Student: How do you bind a surface crowded with aspartates and glutamates, yet dotted with lysines? That is the problem posed by this PepSY-like domain-containing protein from a Flavobacteriales bacterium.

The target is: MKTPLMILSVLALSVSACGQKVSEADVPQPVKAAFMKQFPKADHAHWGMESKTEYEVEFKQGSESMSATYGNTGEWMETEKDLKLAALPAPVRATIAQNYADQKLGDISHVDSPKGELYEVDMEKGEQSMEVVFSTDGKVMKEKMEEKGNDEDNDND

The starting minibinder, 66 residues long, is: SEPRREYRRQLKREIRRLLRKRIRQARKAGDRERERALRAAQDEFETGPSPYLDELERMKAALAAM

The predicted pose of the binder on its target:
Amino acid sequence: MKTPLMILSVLALSVSACGQKVSEADVPQPVKAAFMKQFPKADHAHWGMESKTEYEVEFKQGSESMSATYGNTGEWMETEKDLKLAALPAPVRATIAQNYADQKLGDISHVDSPKGELYEVDMEKGEQSMEVVFSTDGKVMKEKMEEKGNDEDNDND
Amino acid sequence: SEPRREYRRQLKREIRRLLRKRIRQARKAGDRERERALRAAQDEFETGPSPYLDELERMKAALAAM
Repeated sequence: MKTPLMILSVLALSVSACGQKVSEADVPQPVKAAFMKQFPKADHAHWGMESKTEYEVEFKQGSESMSATYGNTGEWMETEKDLKLAALPAPVRATIAQNYADQKLGDISHVDSPKGELYEVDMEKGEQSMEVVFSTDGKVMKEKMEEKGNDEDNDND
Repeated sequence: SEPRREYRRQLKREIRRLLRKRIRQARKAGDRERERALRAAQDEFETGPSPYLDELERMKAALAAM
């Protein structure tokens, strides 16, 4: 699958830093079995630890970028899929247009879990960032405010 | 779920900051080839498919090491 090849090619002398990647061989078999049953057409699987008790797999399904989270015994906890704005349910788009018109939109995700479906939309205004969580019918379920993070650009450029 | 999404957002913000910094540095140095490549990488980052989390970590590390 495509990595942002231009970034990697520009940084040909770059040092690879491995984060929390997990080899497929180290993923518990029940987790792999649950994943393969749920997503038999998945491609380019990359495994990692979500937490001490949870495994995350990032994968492709057709043109869709997705991830899924499982507990150590293969219990499905959630699936996330990247979306474009146009793929949001109409009620969610209406709420954004009505109540968040002053926001610059960022990443958009569909989140499915045993508790139901949610839509998460990253938003920015000035130096403030937030994530707004919507139900399918366009209700705002949560706003998570984030302040501008570690801006270490102190070289006075 | 939430920790992963928040970490992913943090990585992307840091990558954007580093890309802007490295583009400025290439411009000040007169390195037109590097500046062009970095601007193309910036465009790919913003318009291309979502990178995997480990790819984001590698991008950050590579940009930081420049």

Tutor: Every structure and outcome here is computed, and none is measured. Each step is compared with the reference, the best design so far.

Student: Does the swap R8H, in the binder's first helix, make it a weaker binder?

Tutor: Yes, it is predicted to be weaker. Arg8 forms a salt bridge with the target's Glu58, while the histidine variant has no reliable pose. Histidine is shorter and mostly neutral, so it probably cannot replace that bridge.

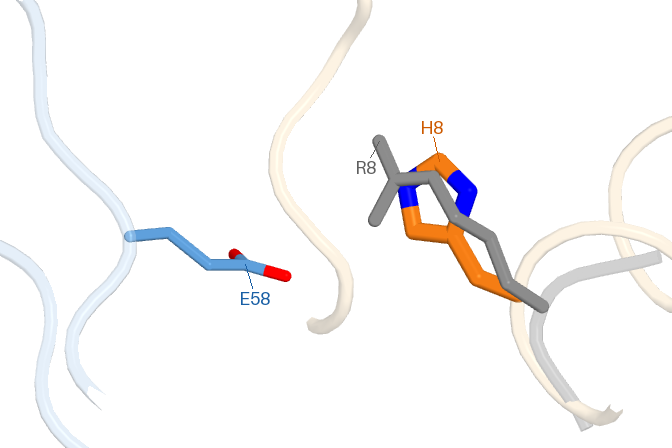
R8H beside the target's Glu58, with the old side chain gray, the new one orange and target residues blue. Dashes in these pictures mark polar contacts in a single prediction; the discussion ignores those that don't recur across predictions.

Student: Is the binder improved by R9Y with R13L, on the same helix?

Tutor: It appears not; predicted binding worsens. Arg9 bridges to the target's Asp122, Glu131 and Glu146, and Arg13 also to Glu146. The variant cannot be placed confidently. Removing positive charge from this acidic patch is a plausible cause, though neither swap is isolated.

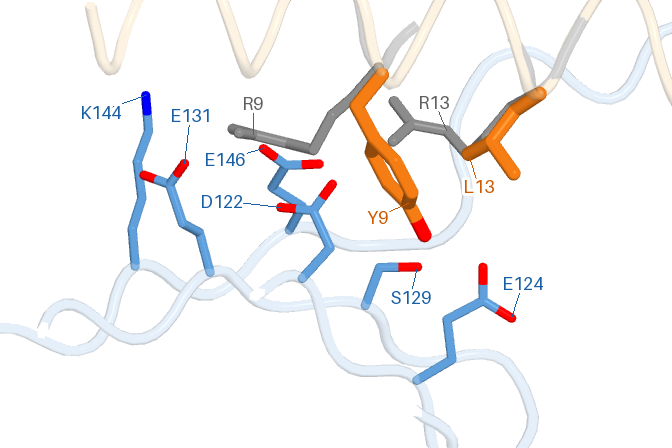
R9Y and R13L laid onto the earlier pose, near the target's Asp122, Glu131 and Glu146.

Student: Is R9M with E55D harmful or helpful to the complex?

Tutor: Harmful in the prediction, and again the pose is uncertain. Methionine has much of Arg9's length but no charge for its salt bridges. The binder's Glu55, in the third helix, has no stable contact to lose, so I suspect position 9.

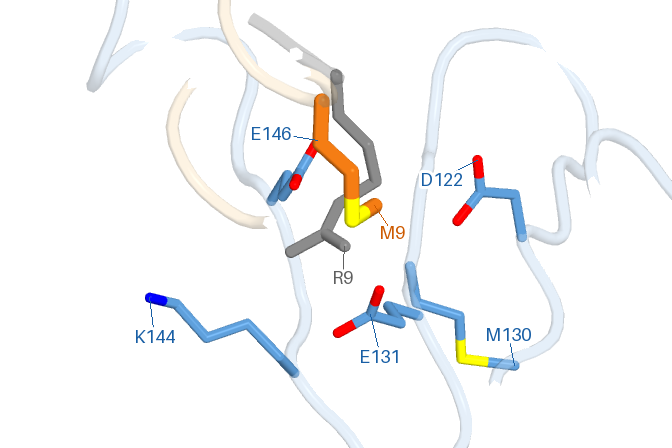
R9M near the target's Asp122, Glu131 and Glu146.

Student: If we introduce K12R in the first helix, should we expect improvement?

Tutor: Yes, a large improvement is expected, and this becomes the reference. Lys12 bridges to the target's Asp107; Arg12 keeps the bridge and also packs against it, perhaps thanks to its broad, flat guanidinium group. The pose shifts too. The binder's Arg8 gains bridges to the target's Glu56 and Glu80, and Arg9 hydrogen-bonds to Asp107's backbone, although Arg5 loses Glu80.

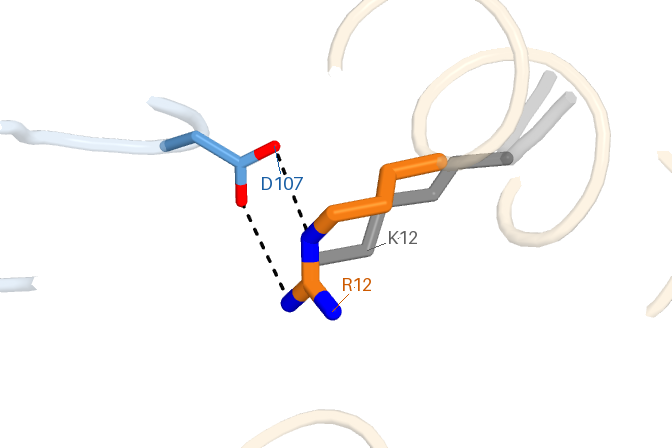
K12R beside the target's Asp107.

Student: Would R17N with K21Y, farther along that helix, tighten or loosen the grip?

Tutor: Loosen it greatly, by the prediction. Arg17 only grazes the target's Ser129, and Lys21 rests against Asp153. Asn17 now lies against Glu152, while Tyr21 finds no lasting partner. The contacts just gained by the binder's Arg8 and Arg9 disappear. Losing positive charge near the target's acidic tail may be responsible.

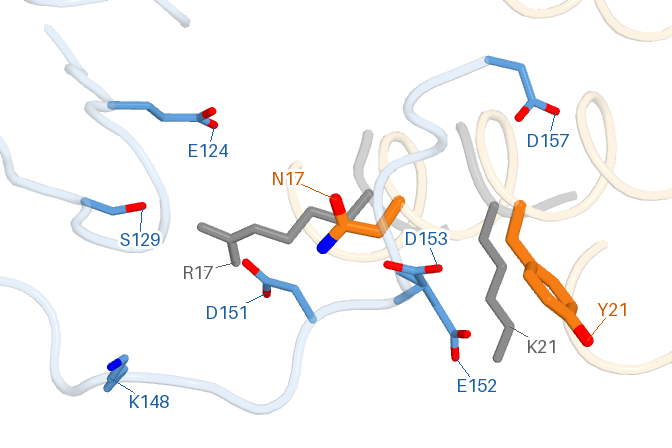
R17N and K21Y near the target's Ser129, Glu152 and Asp153.

Student: Would E44V, in the second helix, be a setback?

Tutor: No, the prediction is more like standing still. Glu44 only brushes the target's Thr3 and Pro4, and Val44 makes no persistent contact, so there seems little to lose.

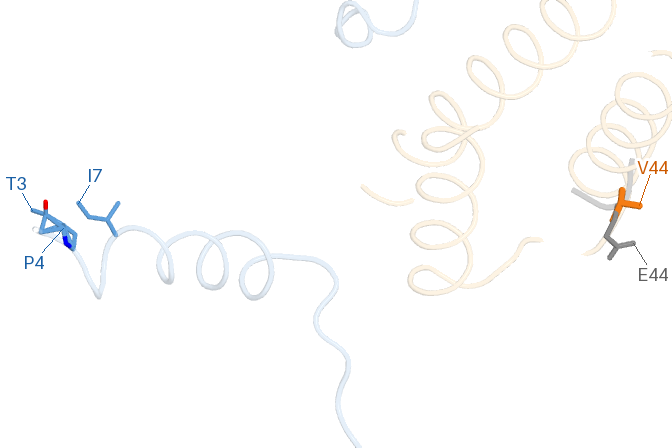
E44V near the target's Thr3 and Pro4.

Student: Does E44W make it a weaker binder?

Tutor: No, predicted binding is about unchanged, and the reference stays. Trp44 does pack against the target's Thr3 and Pro4, but the added contact brings no clear benefit. This position looks peripheral.

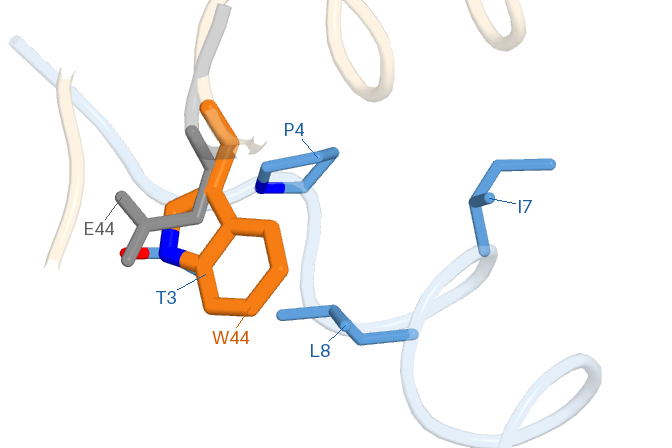
E44W near the target's Thr3, Pro4, Ile7 and Leu8.

Student: Is the binder improved by L53V with R58Q, in the third helix?

Tutor: It appears not; computed binding worsens. Val53 keeps Leu53's backbone hydrogen bond to the target's Glu58 and adds packing there. The binder's position 58 has no steady contact either way. The contacts don't explain this decline.

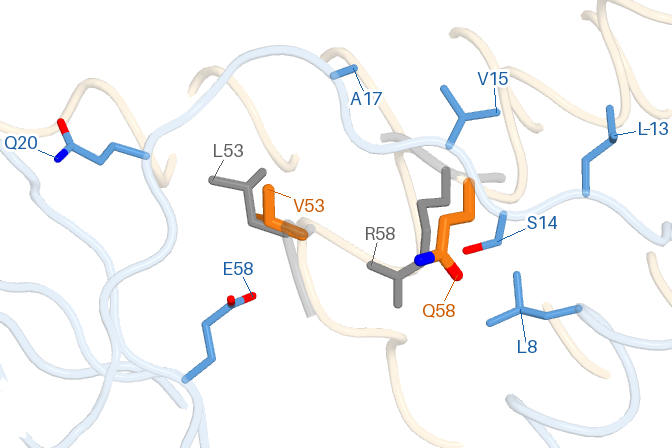
L53V and R58Q, with target residues including Gln20 and Glu58.

Student: Is E2I with T47D harmful or helpful?

Tutor: Helpful, the prediction says, and both swaps enter the reference. In the binder's opening loop, Glu2 skims the target's Glu50, whereas Ile2 skims Cys18. Position 47, in the second helix, lightly touches the target's Lys84 before and after. The pose shifts, packing the binder's Arg4 against Gly48, Tyr7 against Cys18 and Arg8 against Glu58. Removing an acid near a glutamate and adding one near a lysine both make sense, but I cannot divide the credit.

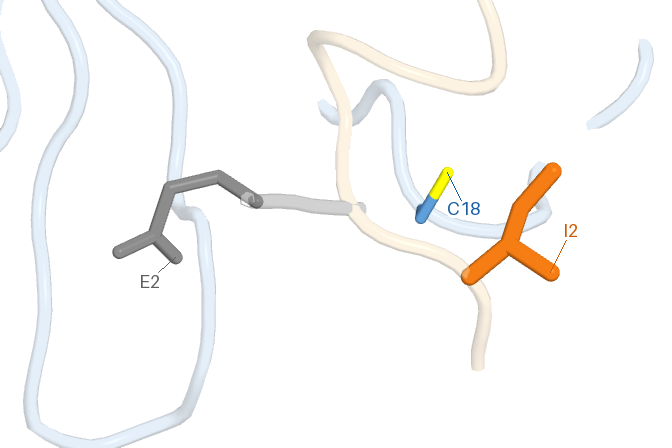
E2I near the target's Cys18, with the old binder laid onto the new pose.

Student: With L56V and K60H in the third helix, should we expect improvement?

Tutor: Yes, improvement is expected, and this is the new reference. Neither position holds a contact with the target before or after, so any effect is presumably indirect. The binder's Ile2 gains a backbone-to-backbone hydrogen bond with the target's Ala17 and packs against Cys18, while Arg8 trades Glu56 and Glu58 for Asp82.

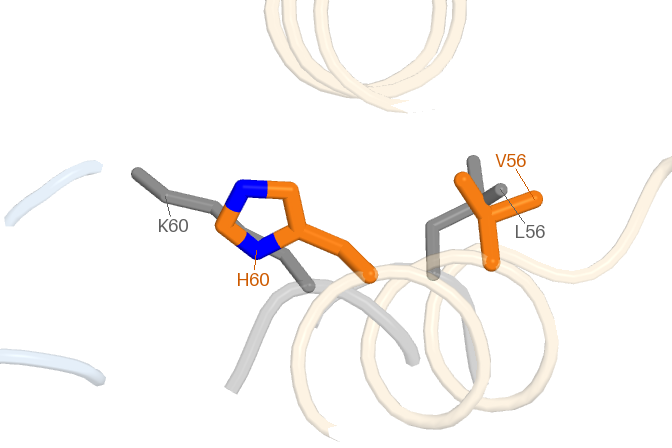
L56V and K60H, with no target residue close enough to draw.

Student: Would R12E with P49A tighten or loosen the grip?

Tutor: Loosen it sharply, in the model. Glu12 still lies against the target's Asp107, but like charges replace the salt bridge. In the loop after the second helix, Ala49 keeps Pro49's backbone bond to the target's Ser65 but loses its packing against Asp82. Repulsion is the likelier cause, though both swaps may contribute.

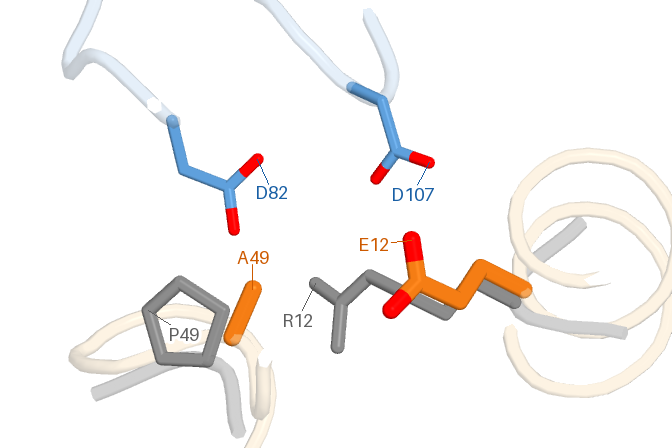
R12E and P49A with the target's Asp107 and Asp82.

Student: Would Y7R with D47T be a step backward?

Tutor: Yes, predicted binding worsens. In the first helix, Tyr7 rests against the target's Cys18, while Arg7 finds no partner. Asp47 by now has a salt bridge and a backbone hydrogen bond to the target's Lys84, which Thr47 merely grazes. The binder's Ile2 also loses Ala17 and Cys18. Either swap could matter, but extra positive charge is evidently no guarantee.

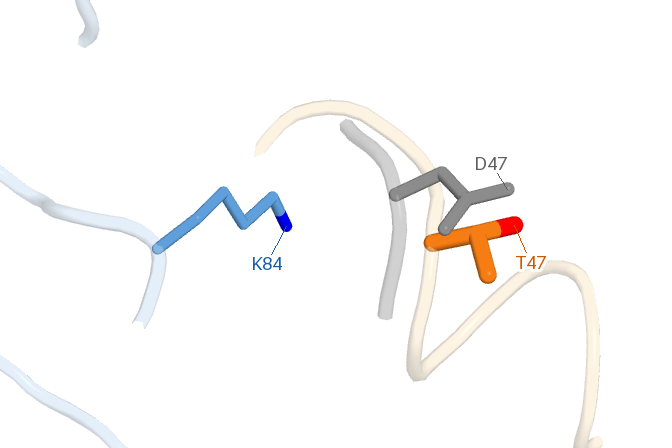
D47T beside the target's Lys84.

Student: Does S1Q with I2S make it a weaker binder?

Tutor: Yes, weaker as modelled. Ser1 and Ile2 both pack against the target's Cys18. Gln1 makes no steady contact, and Ser2 hydrogen-bonds to Glu50 instead, giving up the backbone bond to Ala17. The binder's backbone bonds from Asp47 and Pro49 go too. These polar replacements may suit the Cys18 loop poorly.

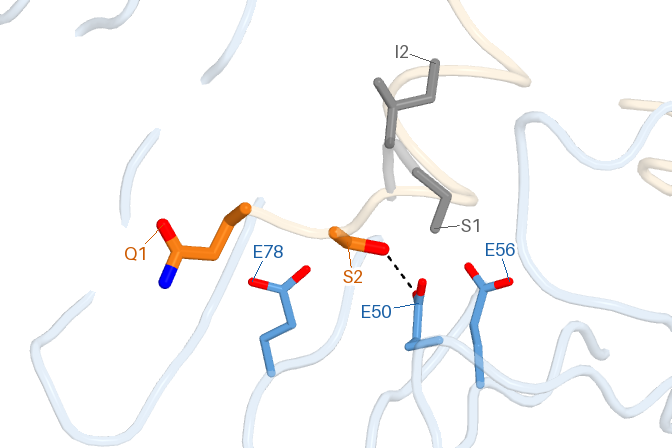
S1Q and I2S near the target's Glu50, Glu56 and Glu78, with the old binder laid onto the new pose.

Student: Is the binder improved by R20L, in the first helix?

Tutor: It appears not; predicted binding declines. Arg20 sits near the target's like-charged Lys104 but bridges to Glu124. Leu20 only brushes Lys104, and the binder's Ile2 again loses its hold. The bridge seems worth more than the repulsion costs.

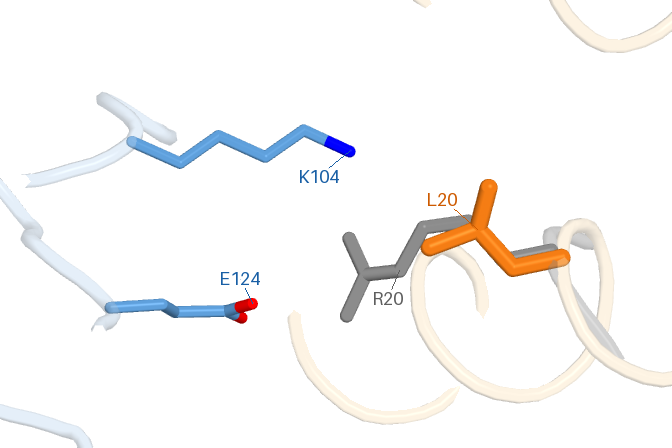
R20L with the target's Lys104 and Glu124.

Student: Is E6Y, early in that helix, harmful or helpful?

Tutor: Very harmful, by the prediction. Glu6 bridges to the target's Lys144, whereas Tyr6 just grazes Glu120. The binder's Arg9 gains bridges to Glu120 and Glu131, but Pro49 loses Ser65 and Asp82. Pairing with that lysine may help align the whole binder.

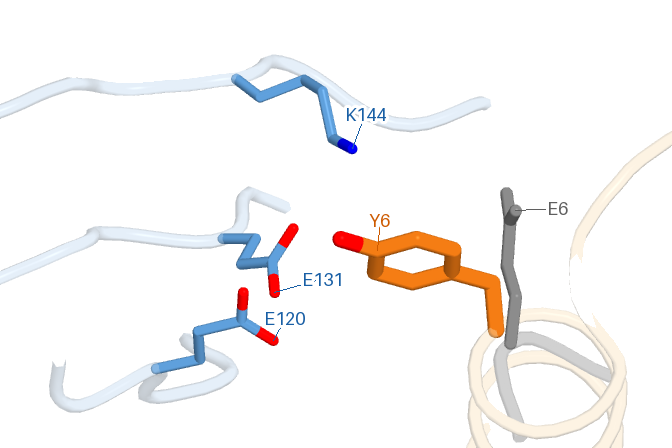
E6Y near the target's Glu120, Glu131 and Lys144.

Student: With I2M and R9M, should we expect improvement?

Tutor: No, expect a steep decline. Met2 loses Ile2's contacts with the target's Ala17 and Cys18. Arg9 hydrogen-bonds to the target's Ser109 and bridges to Asp122, while Met9 only packs against Glu131, and the pose shifts. Every variant lacking Arg9 fares worse, which suggests its charge matters, though each carries another swap.

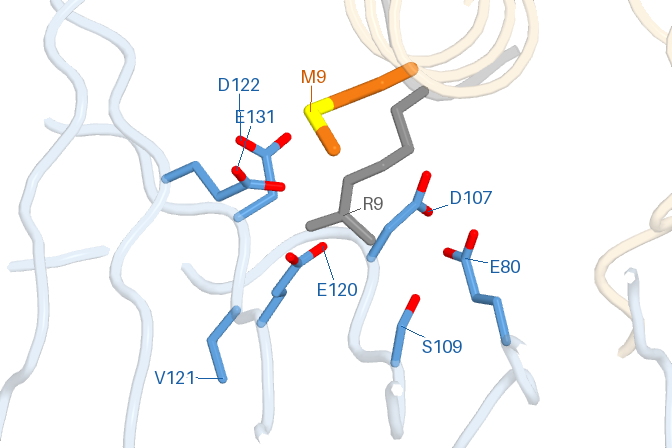
R9M among the target's Ser109, Asp122 and Glu131.

Student: Which design comes out best?

Tutor: The one carrying K12R, E2I, T47D, L56V and K60H. It is predicted to bind far better than the start, with a confidently modelled interface.

Its sequence is: SIPRREYRRQLRREIRRLLRKRIRQARKAGDRERERALRAAQDEFEDGPSPYLDEVERMHAALAAM

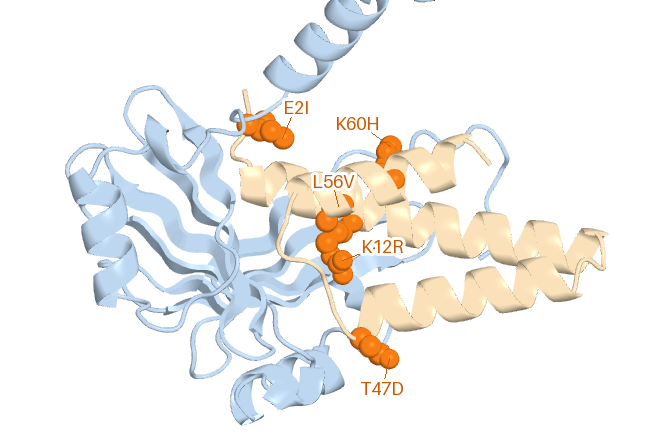
The final complex, target pale blue and binder pale orange, with side chains that differ from the start as orange spheres.

Student: So what does this target want from a binder?

Tutor: The predictions favor a helix presenting arginines to its acids. The binder's Arg12 against Asp107 is the clearest case, outperforming lysine. Arg8 pairs with Asp82, Arg9 with Asp122 and Arg20 with Glu124. Arg4, Arg5, Arg13 and Arg16 form further bridges, though none is tested alone.

They also favor acids facing the target's lysines: the binder's Glu6 at Lys144 and, less certainly, Asp47 at Lys84. Nonpolar packing seems useful from the binder's Ile2 and Tyr7 at Cys18, and from Pro49 at Asp82. The binder's Tyr52, never varied, lies against the target's His44, His46 and Phe59, while position 44 tolerates both valine and tryptophan.

They disfavor stripping positive charge from the first helix, placing an acid opposite the target's Asp107, and trading salt bridges for uncharged bulk, even when new contacts appear elsewhere.